# Mutating a minibinder against lysozyme

Target, lysozyme: MKKIIKKINQNLDFYKIFKPQLSPKKMLELGVFGGSYFGTNIKEFPKSWFENAKISKSFDVNVNRFRTKAGLSREHWIEKGWIFKEDPLGWFQWYCRFYNGRRIAHIDEIQIKRWKNFRRHVTAIEKNCEKGDLGCRRRQRQAILQWAYNPFI

Starting binder: MSLEELREKIKKLFRKYPDYPGFEEVLKYADEFSVEDLIEVFELMVDAGREFIAKAINPEIKRRWIEFYRELKRILRALRRLLRRERRRR

Every structure and binding outcome here comes from computational prediction rather than measurement.

## V41T/F52Q

Does V41T/F52Q enhance binding over the parent, the best design so far, here the starting binder?

Prediction: No, it greatly reduces binding. In the parent's third helix, V41 rests against target I5 and I8, while F52 lies against target Y15 and R103 and makes a backbone hydrogen bond to R103. The mutant cannot be placed reliably on the target. Both mutations put polar groups at hydrophobic contacts, which may be costly, but their effects cannot be separated.

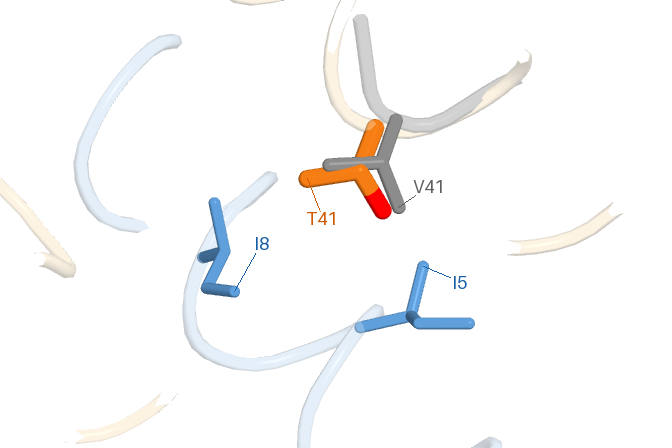
V41T beside target I5 and I8, with the old side chain gray, the new one orange and target residues blue. The close-ups each come from a single predicted structure, whose polar contacts are dashed; only those that persist from model to model count as bonds in the text.

## Y20M/E40W

Is binding stronger or weaker with Y20M/E40W?

Prediction: Neither; about equal. Binder loop residue Y20 touches target L12, whereas M20 touches target R103. In the third helix, W40 keeps the contact E40 has with target I5 and also reaches target K2. Elsewhere, binder D37 loses target M1, and binder F52 loses both its packing and its backbone hydrogen bond with target R103. Gains and losses may cancel, and the parent stays.

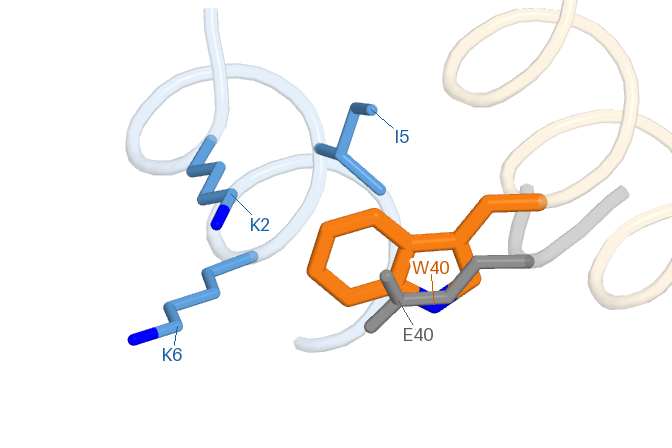
E40W with target K2, I5 and K6.

## M45E

Would M45E be preferred over the parent for engaging the target?

Prediction: No, the parent binds far better. M45, in the binder's third helix, only grazes target I8 and L12. The mutant adopts a different pose, with E45 against target L72. A carboxylate is costly to bury, so it probably suits the original hydrophobic surroundings poorly, even though the methionine makes little direct contact.

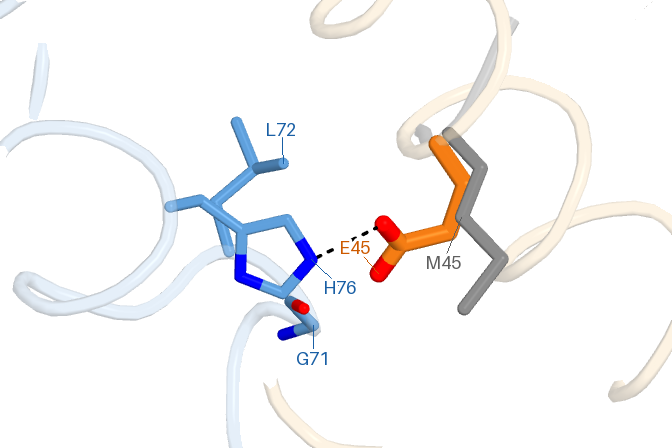
M45E with target G71, L72 and H76, the old binder laid onto the new pose.

## A56S

What happens to binding with A56S?

Prediction: It likely goes down. A56, in the loop after the binder's third helix, sits against target G101. S56 instead forms a hydrogen bond to target R103, but binder I57 loses its backbone hydrogen bond with target N100, and binder W65 loses its bond to the backbone of target G101. The added hydroxyl appears to disturb a close fit that is worth more than the new bond.

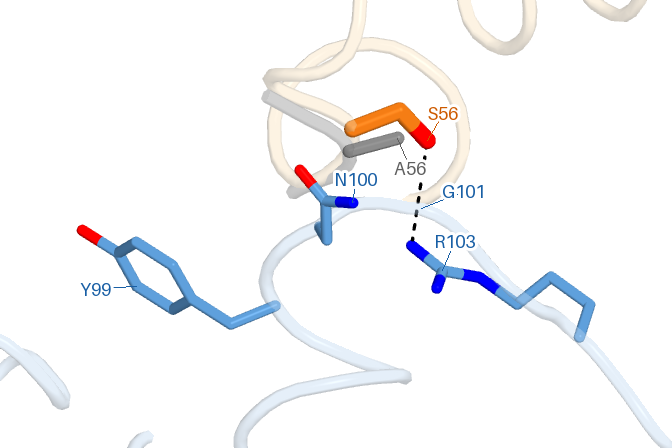
A56S with target Y99, N100, G101 and R103.

## V26W

How would you characterise the binding outcome of V26W?

Prediction: Severely impaired binding. V26, in the binder's second helix, makes only glancing contact with target I8. With tryptophan there, no dependable complex emerges. The bulky indole may crowd the target's helix or the binder's own core, so a light contact need not mean spare room.

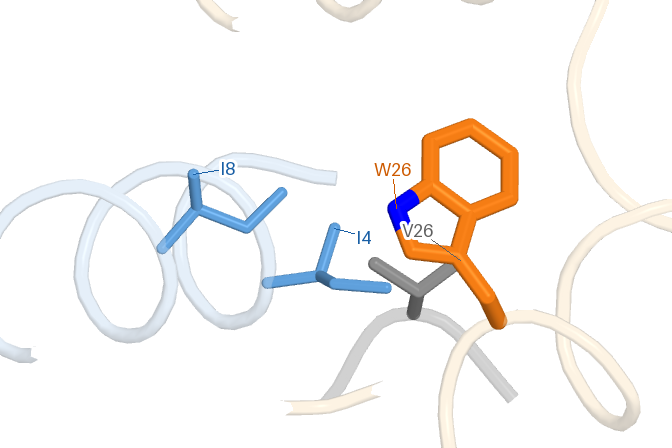
V26W with target I4 and I8.

## Y29W/L44H

A colleague thinks Y29W/L44H binds more poorly than the parent. Do you agree?

Prediction: Yes, it binds much more poorly. Y29, in the binder's second helix, covers target M1 and I4, and L44, in the third, meets target N9. The mutant's position on the target is uncertain, leaving no new contacts to interpret. Either the larger ring at 29 or the more polar one at 44 could spoil the fit.

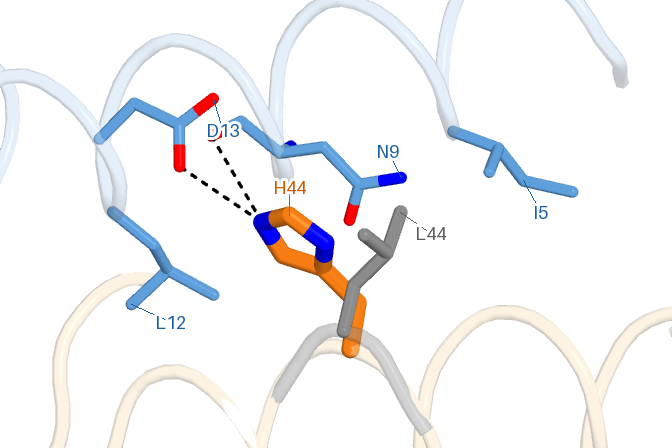
L44H with target I5, N9, L12 and D13.

## D37F

Does D37F enhance binding to the target?

Prediction: No, it reduces binding sharply. D37, early in the binder's third helix, touches target M1 and I5. Phenylalanine might seem a natural partner for these nonpolar residues, yet the mutant has no trustworthy docked arrangement. The ring may be too large, or the aspartate may help stabilise the start of its helix; the contacts do not settle this.

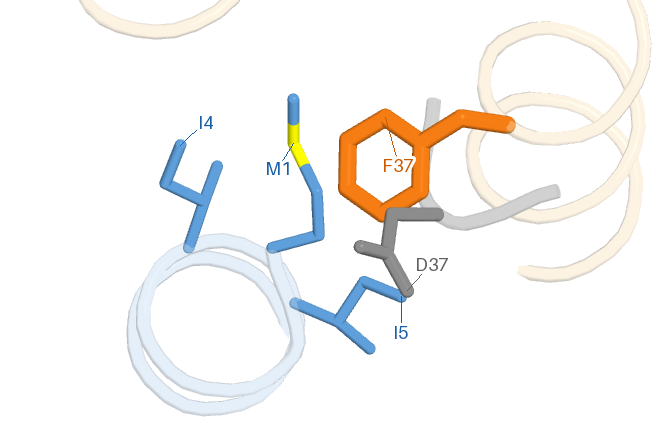
D37F with target M1, I4 and I5.

## I57R

Which word fits the binding of I57R: stronger or weaker?

Prediction: Stronger. Binder loop residue I57 touches target W49 and Y99 and makes backbone hydrogen bonds with target Y99 and N100. R57 keeps the packing with Y99 and the backbone bond with N100. The other contacts drop away, as does the backbone bond from binder F52 to target R103, so the contacts alone do not explain the gain. Arginine can lie along an aromatic ring while leaving its charge in water, which may suit this spot. The I57R mutant becomes the parent.

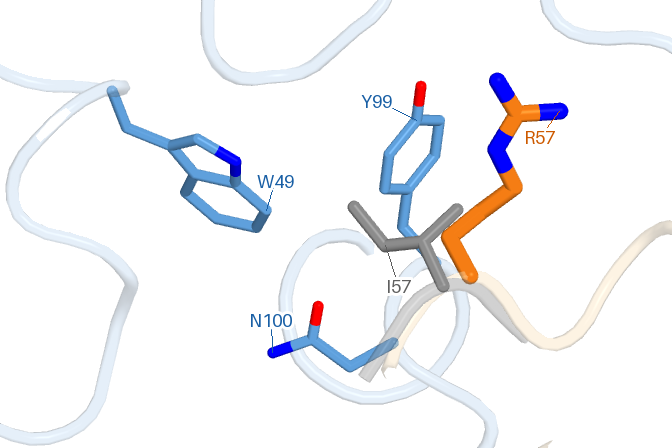
I57R with target W49, Y99 and N100.

## E32K/N58D

Would E32K/N58D be preferred over the parent, which now carries I57R?

Prediction: Yes, it binds better. K32, in the binder's second helix, touches target M1 just as E32 does. In the binder loop, D58 keeps the packing and backbone hydrogen bond that N58 has with target N100. Nearby, binder I61 gains contact with target R102. A negative charge at 58 may suit a target loop carrying R102 and R103, but no salt bridge appears there, and neither mutation can be credited alone. Both are carried forward with I57R.

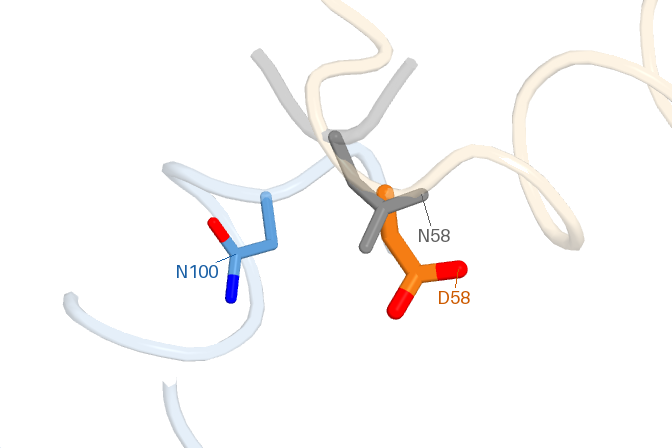
N58D with target N100.

## R7Q/E25L

What happens to binding with R7Q/E25L?

Prediction: It likely stays put. Position 7, in the binder's first helix, has no consistent target contact as either arginine or glutamine. E25, in the second helix, lies against target I4, K7 and I8 and forms a salt bridge with that lysine. L25 keeps the packing with target K7 and I8 but loses I4 and the salt bridge, while binder M45 gains contact with target L12. Nonpolar packing may offset the lost charge pair. Neither mutation is kept.

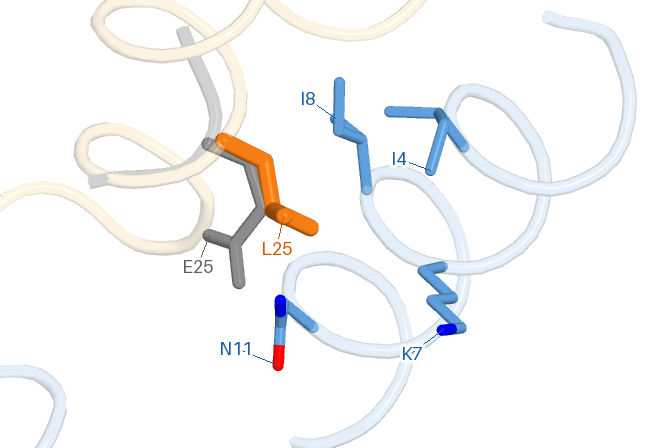
E25L with target I4, K7, I8 and N11.

## D58N/W65N

How would you describe the binding outcome of D58N/W65N?

Prediction: Greatly impaired binding. Restoring asparagine at binder loop position 58 preserves the packing and backbone hydrogen bond with target N100. W65, in the binder's fourth helix, hydrogen-bonds to the backbone of target G101 and lies against target R103, whereas N65 merely brushes G101. Binder Y20 also loses target L12. Asparagine lacks the indole's reach and broad face, which is a plausible cause, although W65N is not tested alone and the charge at 58 changes too.

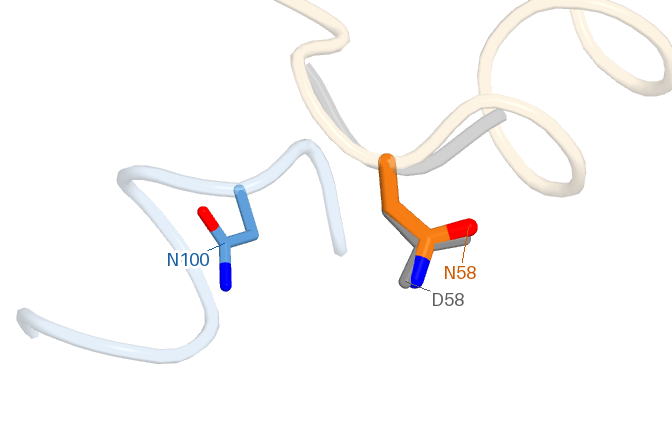
D58N with target N100.

## E25L

Is a colleague right to think that E25L on its own binds more poorly than the parent?

Prediction: No, binding is comparable. Here binder L25 touches target I4, K7 and I8, just as the glutamate does, but cannot form the salt bridge with K7. That bridge therefore seems dispensable when a nonpolar side chain covers the same patch. With no clear gain, the parent keeps E25.

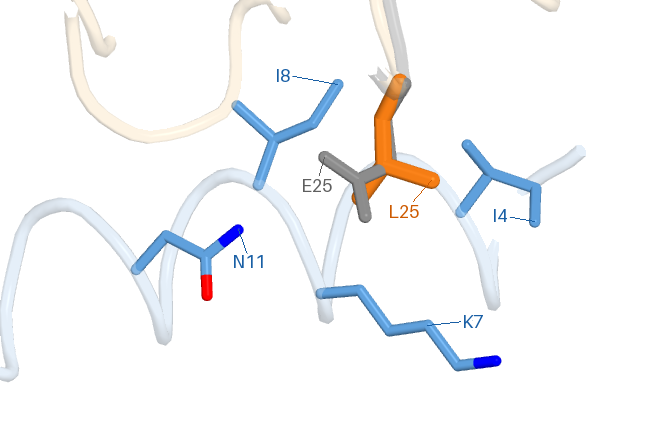
E25L with target I4, K7, I8 and N11.

## F52M

Does F52M enhance binding to the target?

Prediction: No, it reduces binding. In the binder's third helix, F52 touches both target Y15 and R103, while M52 retains only R103. Methionine is hydrophobic but narrow and flexible, so the result suggests that a flat aromatic ring is better at spanning the tyrosine and the arginine.

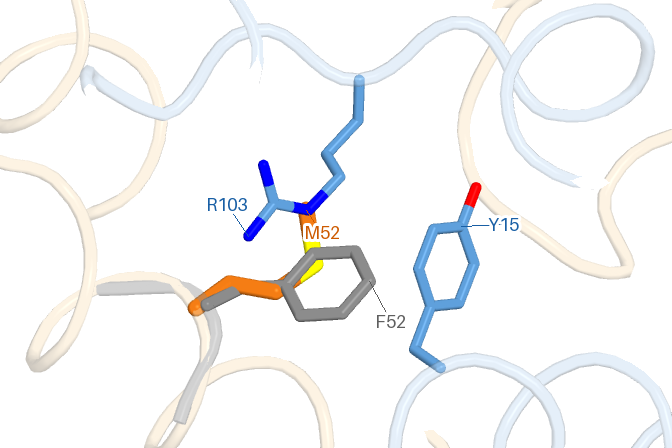
F52M with target Y15 and R103.

## V26P/F52V

Is binding stronger or weaker with V26P/F52V?

Prediction: Far weaker. The parent's V26 lightly touches target I8, and its F52 spans target Y15 and R103. The mutant does not settle into a credible complex. Proline could distort the binder's second helix, and valine is probably too short to replace the ring at 52. Either or both may be responsible.

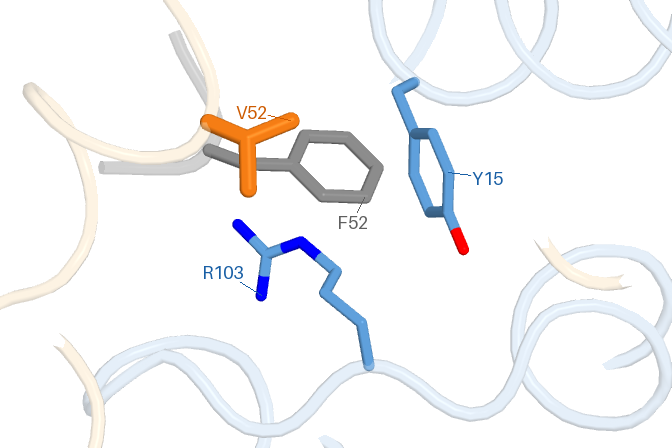
F52V with target Y15 and R103.

## L44Y

Would L44Y be preferred over the parent for engaging the target?

Prediction: No, the parent binds better. L44, in the binder's third helix, touches target N9. Y44 keeps that contact, extends to target L12 and D13, and hydrogen-bonds to D13, while binder F33 gains contact with target I8. These additions do not explain the decline. Fitting the larger ring, or stripping water from the polar groups, may cost more than the new contacts return.

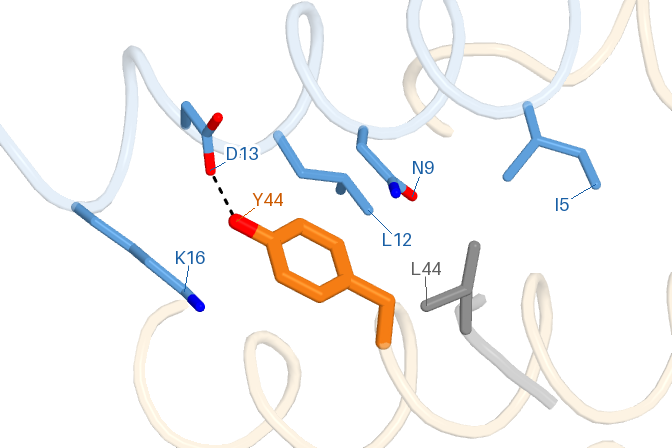
L44Y with target I5, N9, L12, D13 and K16.

## The best design overall

The best design carries E32K/I57R/N58D and is predicted to bind far better than the starting binder, with a confidently modelled interface.

Final binder: MSLEELREKIKKLFRKYPDYPGFEEVLKYADKFSVEDLIEVFELMVDAGREFIAKARDPEIKRRWIEFYRELKRILRALRRLLRRERRRR

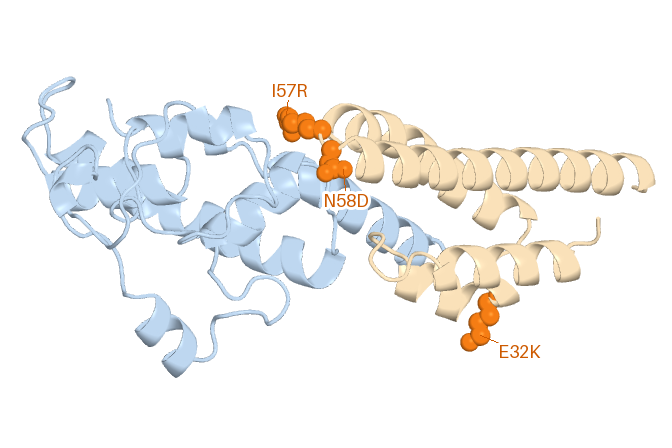
The whole final complex, with the target pale blue, the binder pale orange and side chains that differ from the start as orange spheres.

## What this target wants from a binder

The predictions favor covering the target's N-terminal stretch, especially M1, I4, I5, I8 and L12, with mostly nonpolar side chains. Binder Y20, P21, Y29, F33, V41 and A48 provide this surface, with L44 against target N9. Position 25 accepts glutamate or leucine. The predictions favor retaining V26, D37, L44 and M45, and avoiding large rings at the first three or a negative charge at the last.

At target Y15 and the stretch from Y99 to R103, the predictions favor aromatic packing and backbone hydrogen bonds. Binder F52 spans target Y15 and R103, and W65 reaches target G101 and R103. Every mutant that shrinks either ring is predicted to bind worse, although only F52M tests this alone. In the binder loop, the models prefer alanine to serine at 56 and arginine to isoleucine at 57. In the final model, R57 bonds to the backbone of target Y99, and both R57 and D58 make backbone bonds with target N100. D58 is supported only together with K32.

Overall, the predictions favor preserving this close fit over adding bulk or an extra side-chain hydrogen bond for its own sake.